A phenylalanine on one of the target's helices lies among side chains from two different helices of the starting binder. The target is an AP complex mu/sigma subunit domain-containing protein from Pleistophoridae, and the binder is a 71-residue minibinder. Every structure and outcome here is computed, and none is measured in a laboratory.

The target sequence: MINTIFLCNPEGEYRIKRSFTLEKIDLRSAFKTKLALRNFFRFEGKLYVVKTYKLIKIVFVVENENPFITFYYIDSLFQLLNAYFSGFSESNLIYNYEEAYYMLDSMFLDGKLIQNNRELILDNTKAFFRRKRAQKS

The starting binder: MTARERLKKALKSYMKDVFGFDLNSEEDQALIEEYLEALRDPEAQEALLAIAKNQPEFREQFREIFEELNS

Co-folded model of the target and the binder:
Amino acid sequence: MINTIFLCNPEGEYRIKRSFTLEKIDLRSAFKTKLALRNFFRFEGKLYVVKTYKLIKIVFVVENENPFITFYYIDSLFQLLNAYFSGFSESNLIYNYEEAYYMLDSMFLDGKLIQNNRELILDNTKAFFRRKRAQKS
Amino acid sequence: MTARERLKKALKSYMKDVFGFDLNSEEDQALIEEYLEALRDPEAQEALLAIAKNQPEFREQFREIFEELNS
Repeated sequence: MINTIFLCNPEGEYRIKRSFTLEKIDLRSAFKTKLALRNFFRFEGKLYVVKTYKLIKIVFVVENENPFITFYYIDSLFQLLNAYFSGFSESNLIYNYEEAYYMLDSMFLDGKLIQNNRELILDNTKAFFRRKRAQKS
Repeated sequence: MTARERLKKALKSYMKDVFGFDLNSEEDQALIEEYLEALRDPEAQEALLAIAKNQPEFREQFREIFEELNS
């Protein structure tokens, strides 16, 4: 089960956080360990799976999950976000966080992958936010 | 060498070369053993092959080993 997903800077300051449990995750404390330089590490009984894309880290905090399956989920999420924003950046997460949350919620429900069809999610996200922008005024 | 022993050797090299693991570290050795156990799951094997897409020599090595283990 995925406990929490973060999209954060190298120091652990998240711009996007999606939690699927009530348990609180102290990402900054986890990132102070030497193990946080790796793609896989344990901290306070949870597995952290981390991949860095330029100046953004995607972090999955999981319990009883396979690390390689989790790492594959991270790559899938990155490819989705990178495709939608035409270049994944911290600015896009800060100023377009609603789109990021929509795509996260399209992929994951209750700490589990429910959809990984990139084209379907992209089309649905674009359509939703085009309608939302058209209703704005 | 058995297929499982070849998997362990390949995984060690992969984690070192791609993910910066220190093969002399007790912590890293323990993580590699845990990951080796996780690779008994066919879904985990497919995930590893997917993430190794950009390291085709590693990917092919893993593919051959998994084919033998699963036969």

That phenylalanine is F68. Around it the target presents P67, I69, F71 and Y72 in helix, F40 and R42 on a strand, and R38, N39 and N66 in loops. Each round mutates the best binder so far, called the reference.

Problem. Binder A44, in helix 3, rests against target N66 and I69. Is A44G predicted to enhance binding?

Solution. Yes, it enhances predicted binding, and the variant becomes the reference. Glycine only grazes target N66, F68 and I69. Removing the methyl group may let the helix settle more comfortably, though the contacts alone do not explain the gain.

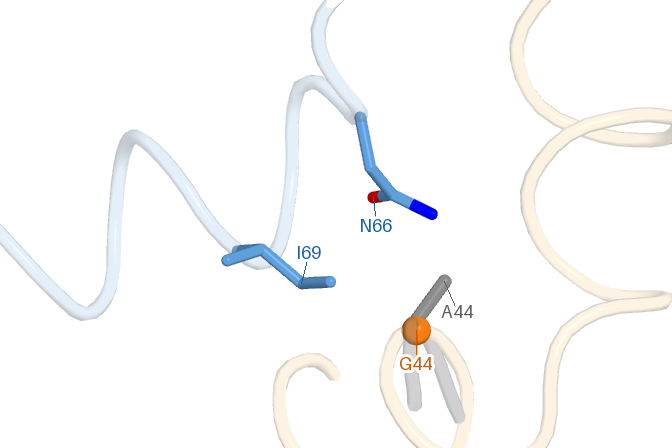
A44G beside target N66 and I69, with the old side chain gray, the new one orange and target residues blue. Only one of the repeated predictions is pictured each time, with dashes for its possible hydrogen bonds; the text counts only contacts that most of the models share.

Problem. Binder F19, in helix 1, touches target N39, F40 and F71, while D28, in helix 2, forms a salt bridge with target R38. Do F19S and D28W together favour binding or disfavour it?

Solution. They strongly disfavour it in the prediction, and the reference stays. The variant cannot be placed reliably on the target. Losing either the aromatic ring or the charge could be responsible.

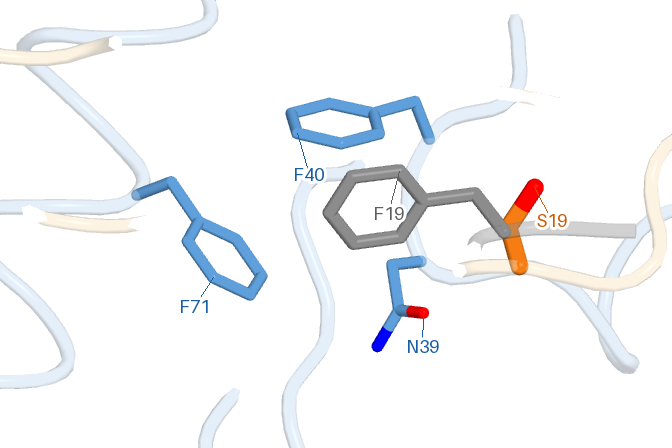
F19S, with the variant overlaid on the earlier pose, near target N39, F40 and F71.

Problem. F19I exchanges that same ring, which meets target N39, F40 and F71, for a branched aliphatic group. Is it expected to be affinity-enhancing or affinity-reducing?

Solution. Expected to be reducing, so it is dropped. Isoleucine scarcely reaches target N39, while binder M15 loses target F40 and binder Y35 loses target P67. A shorter side chain probably cannot span this patch, even a hydrophobic one.

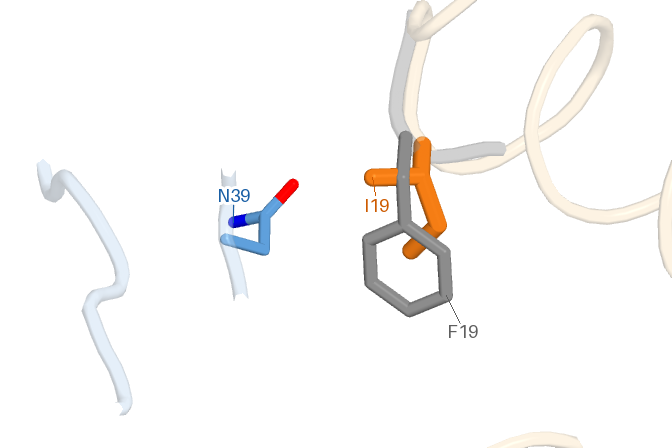
F19I near target N39, with the old binder overlaid on the new pose.

Problem. F19M offers target N39, F40 and F71 a long, flexible chain in place of the ring. What does it do to affinity?

Solution. It lowers predicted affinity sharply, and F19 stays. Methionine reaches target F40 and F71 but misses N39, and binder M15 again loses F40. Reach alone seems insufficient: a flat ring may fit better among the target's phenylalanines.

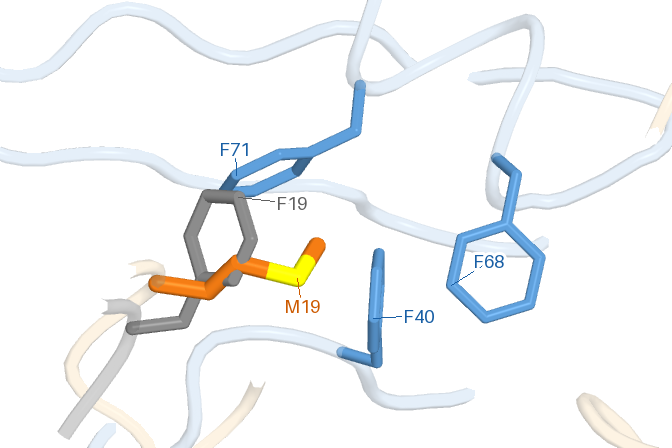
F19M near target F40, F68 and F71, with the old binder overlaid on the new pose.

Problem. Binder F21, in the loop after helix 1, lies against target F40. Would F21N bind better or worse than the reference?

Solution. Better, as modelled, and it is carried forward. Asparagine hydrogen-bonds to target N39. Binder L23 gains target R38 and binder A38 gains F68, while binder F19 loses F40 and Y35 loses P67. A polar partner for the target's loop may help in this setting, but so many shifts leave the cause uncertain.

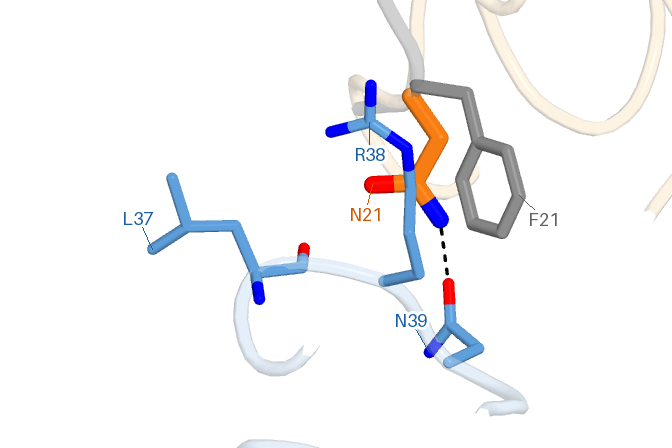
F21N near target L37, R38 and N39, with the old binder overlaid on the new pose.

Problem. Binder L11, in helix 1, contacts target F68, and L23, in the loop, contacts target R38. Is the variant with L11A and L23A a stronger binder?

Solution. No, it is predicted to be much weaker and is set aside. Neither alanine holds a consistent target contact, and binder N21 loses its hydrogen bond. Binder S25 and D28 make new contacts with target R38, and binder E27 with target L35, but these apparently cannot replace the leucines' packing. Which leucine matters more is unresolved.

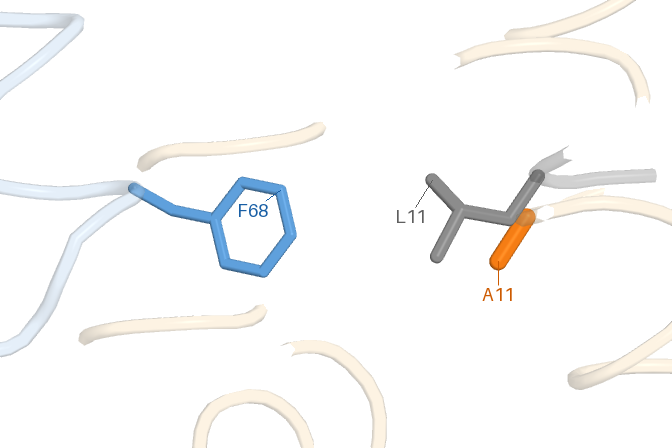
L11A beside target F68.

Problem. Binder L48, in helix 3, leans on target F68. Does L48Y enhance binding?

Solution. No, it greatly reduces computed binding, so leucine stays. Tyrosine still touches F68, leaving no obvious explanation in the contacts. Its bulk or its hydroxyl may be hard to accommodate here.

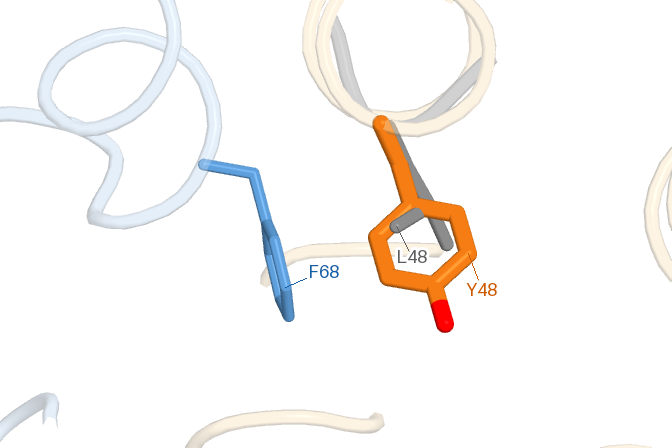
L48Y beside target F68.

Problem. D28N removes the charge from the binder aspartate that pairs with target R38, while keeping its shape. Does it favour binding or disfavour it?

Solution. It disfavours predicted binding and is not kept. Asparagine hydrogen-bonds to R38, and binder E27 adds a backbone hydrogen bond to that arginine, while binder L23 loses touch with it. Neutral hydrogen bonds seem a poor substitute for the charge pair.

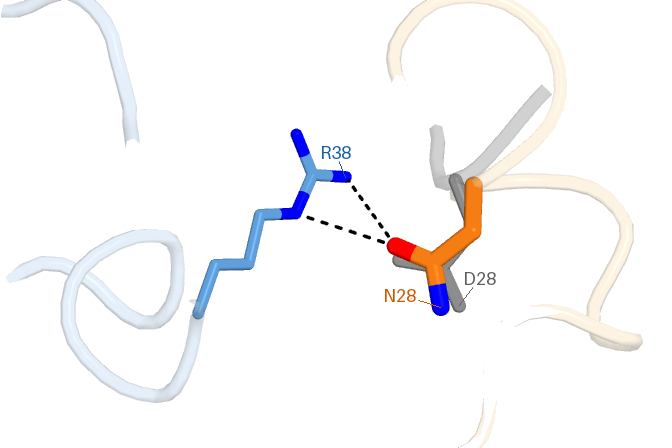
D28N beside target R38.

Problem. Binder E34, in helix 2, forms a salt bridge with target R42. Is E34Q expected to enhance affinity or reduce it?

Solution. It is expected to reduce it, and the reference holds. Glutamine only brushes R42, and binder L23 loses target R38. This arginine, too, appears to prefer a negatively charged partner.

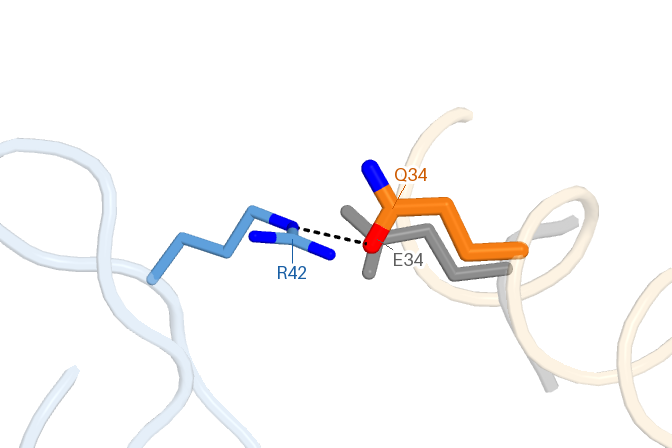
E34Q beside target R42.

Problem. L48A shortens the binder leucine that sits against target F68. Tell me what it does to affinity.

Solution. It lowers modelled affinity and is discarded. Alanine hardly reaches F68. Taken with the tyrosine result, this suggests a space suited to a medium-sized aliphatic side chain.

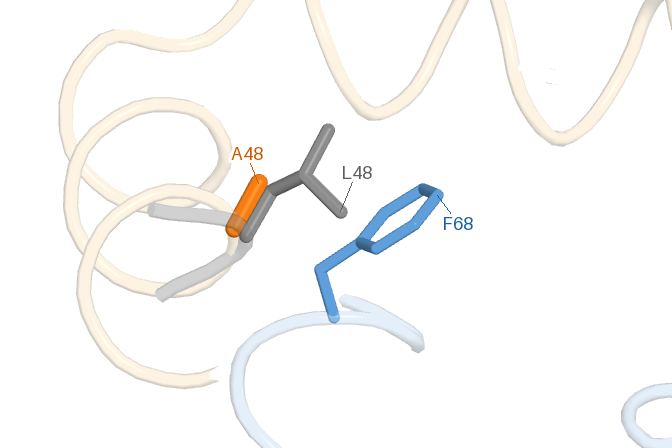
L48A beside target F68.

Problem. Binder N21 hydrogen-bonds to target N39, and Y35, in helix 2, lies against target F40 and F68. Would N21F with Y35K bind better or worse than the reference?

Solution. Far worse, by prediction, so the pair is dropped. No dependable bound arrangement emerges. Placing a charge against two phenylalanines is a plausible cause, but this round cannot separate the mutations.

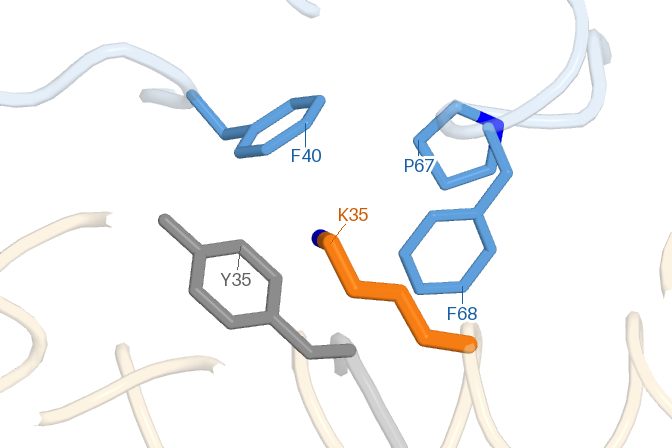
Y35K near target F40, P67 and F68.

Problem. Binder I51, in helix 3, nestles against target F68, F71 and Y72. Is I51Y a stronger binder?

Solution. No, it is computed to be much weaker, and isoleucine stays. Tyrosine keeps F71, hydrogen-bonds to target K51 and touches target D75, but leaves F68 and Y72. The new polar contacts probably fail to repay the lost fit in the aromatic cluster.

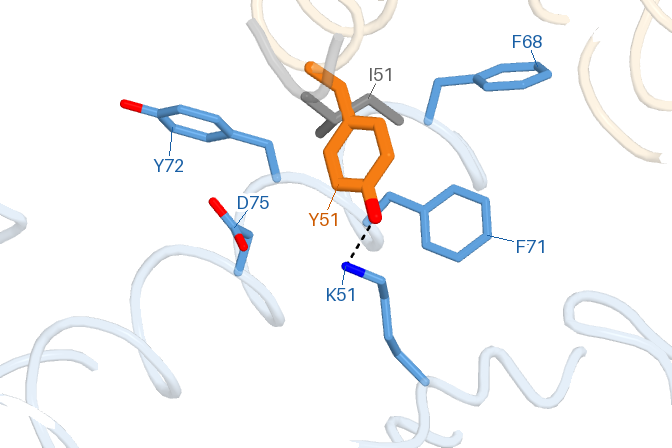
I51Y among target K51, F68, F71, Y72 and D75.

Problem. Binder S25, in the loop, makes only glancing contact with target R38. Does S25D enhance binding?

Solution. No, predicted binding is essentially unaltered, and serine is retained. Aspartate does form a salt bridge with R38. That arginine already has binder D28 as a partner in the reference, so a second acid may add little.

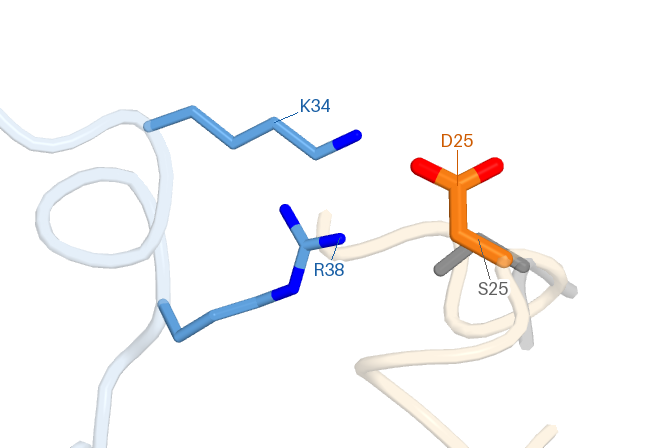
S25D near target K34 and R38.

Problem. Y35R replaces the binder ring that contacts target F40 and F68. Does it favour binding or disfavour it?

Solution. It disfavours modelled binding, and the reference is unchanged. Arginine touches both phenylalanines and adds a hydrogen bond to the backbone of F40. The cost of holding a charge on this nonpolar surface likely outweighs that bond.

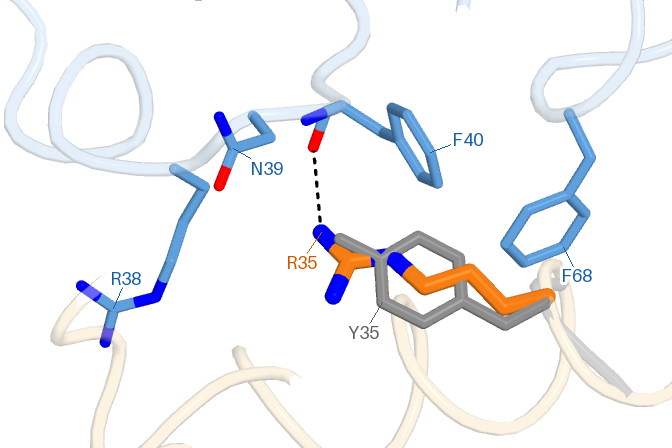
Y35R near target R38, N39, F40 and F68.

Problem. Binder L11 touches target F68, and binder F19 now touches target N39, K51 and F71. Are L11M and F19A together expected to be affinity-enhancing or affinity-reducing?

Solution. Expected to be strongly reducing, and neither is kept. Methionine maintains contact with F68, but alanine merely skims N39, and binder L23 loses target R38. The earlier mutations of F19 make the missing ring the likelier cause, though L11M may contribute.

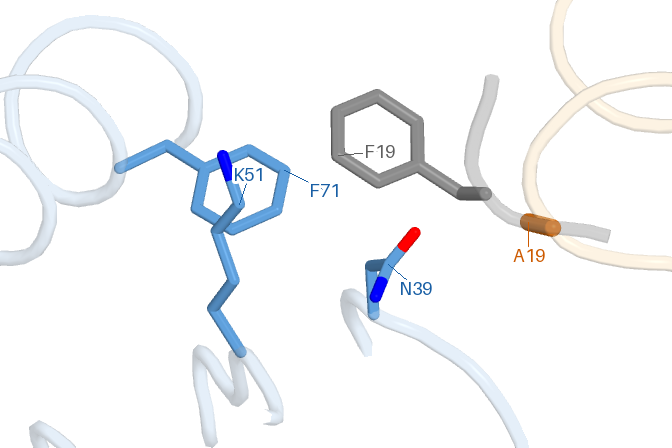
F19A near target N39, K51 and F71.

Problem. Y35F removes the hydroxyl from the binder ring lying on target F40 and F68. What does it do to affinity?

Solution. It raises predicted affinity, giving a new reference. Phenylalanine keeps both contacts and adds target P67, although binder N21 loses its hydrogen bond to target N39. A wholly nonpolar ring seems to suit this patch, in keeping with the lysine and arginine results.

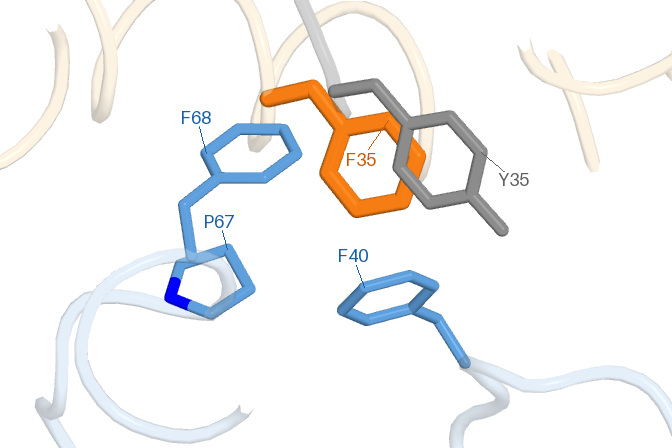
Y35F near target F40, P67 and F68.

Problem. In helix 3, binder A47 meets target F68 and I69, and A50 meets target Y72. Would A47M with A50L bind better or worse than the reference?

Solution. Much worse in the prediction, so both alanines stay. Methionine keeps F68 and I69 and adds Y72, which leucine also touches. The contacts do not explain the drop, but one or both larger side chains may crowd a closely fitting surface.

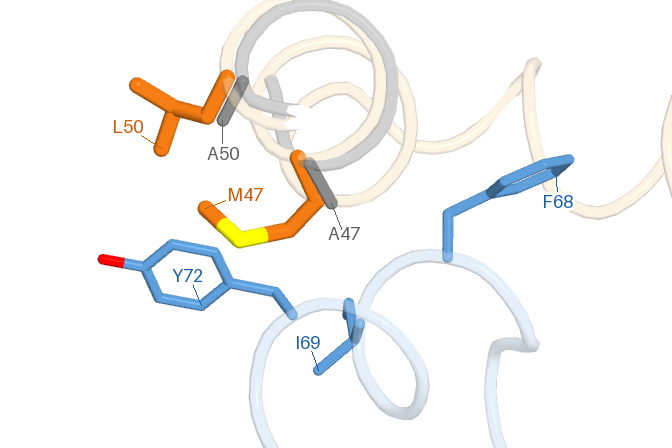
A47M and A50L near target F68, I69 and Y72.

Problem. Binder N21 now rests on target R38, while E43, in helix 3, lightly brushes target I69. Is the variant with N21F and E43G a stronger binder?

Solution. Yes, it is predicted to be stronger and becomes the reference. The restored F21 contacts target F40, as does binder F19 once more, and glycine still just brushes I69. Binder L31 loses F40, and binder A38 loses target F68. With the hydrogen bond from N21 already gone, a ring may again be useful there, but neither mutation can be credited alone.

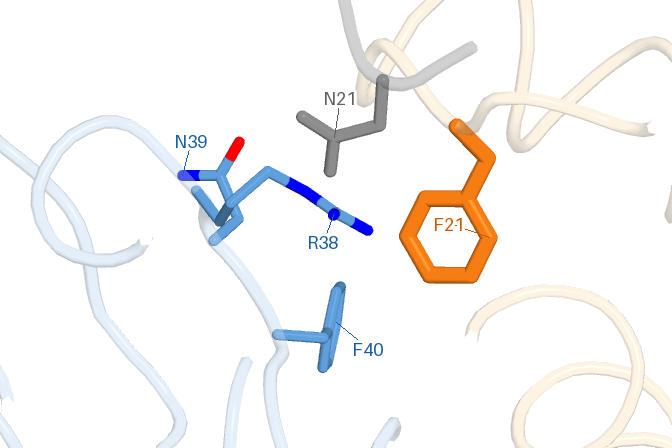
N21F near target R38, N39 and F40.

Problem. Binder L39, in helix 2, presses against target F68. Does L39R enhance binding?

Solution. No, it reduces predicted binding, and leucine stays. Arginine finds no lasting target contact. Binder D41 gains a hydrogen bond to target N66 and binder I51 gains target Y72, but these apparently do not make up for the lost hydrophobic cover on F68.

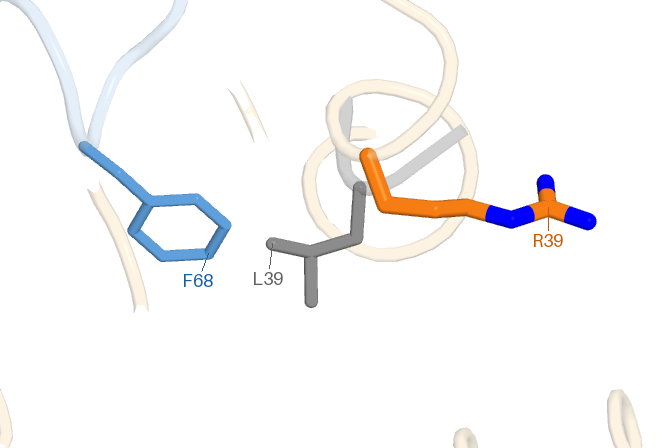
L39R beside target F68.

The best design overall carries Y35F, E43G and A44G, with position 21 back at its original phenylalanine. It is predicted to bind far better than the starting binder, and its interface is modelled with confidence.

Its sequence: MTARERLKKALKSYMKDVFGFDLNSEEDQALIEEFLEALRDPGGQEALLAIAKNQPEFREQFREIFEELNS

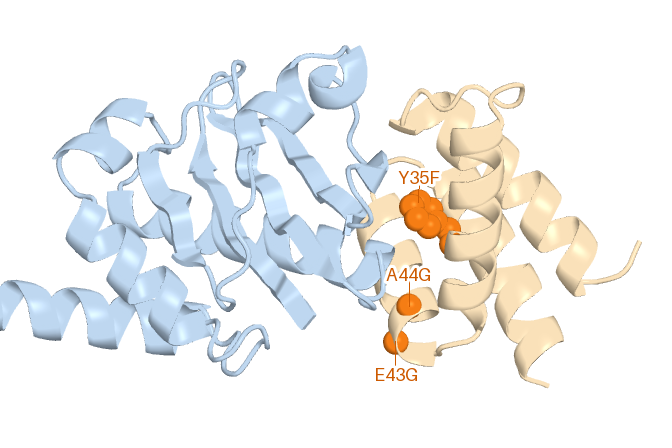
The whole final complex, with the target pale blue, the binder pale orange and side chains that differ from the start shown as orange spheres.

What, then, does this target want from a binder? The predictions favour closely fitted nonpolar side chains over target F40, F68 and F71. That means phenylalanine at binder positions 19 and 35, leucine at 39 and 48, and isoleucine at 51. Binder M15 and F21 also cover target F40, although the preference at 21 may depend on the rest of the sequence.

Where helix 3 passes target I69 and Y72, the predictions favour small residues: glycine at 44 and, on the evidence of paired mutations only, glycine at 43 and alanine at 47 and 50. They also favour an acid for each target arginine, with binder D28 facing R38 and E34 facing R42, while another acid at 25 brings no clear gain.

The computed results argue against neutralising those salt bridges, giving up the ring at binder position 19, putting a positive charge at 35 or 39, shrinking 48, or introducing tyrosine at 48 or 51. An added hydrogen bond is not expected to rescue a side chain that fits this aromatic surface poorly.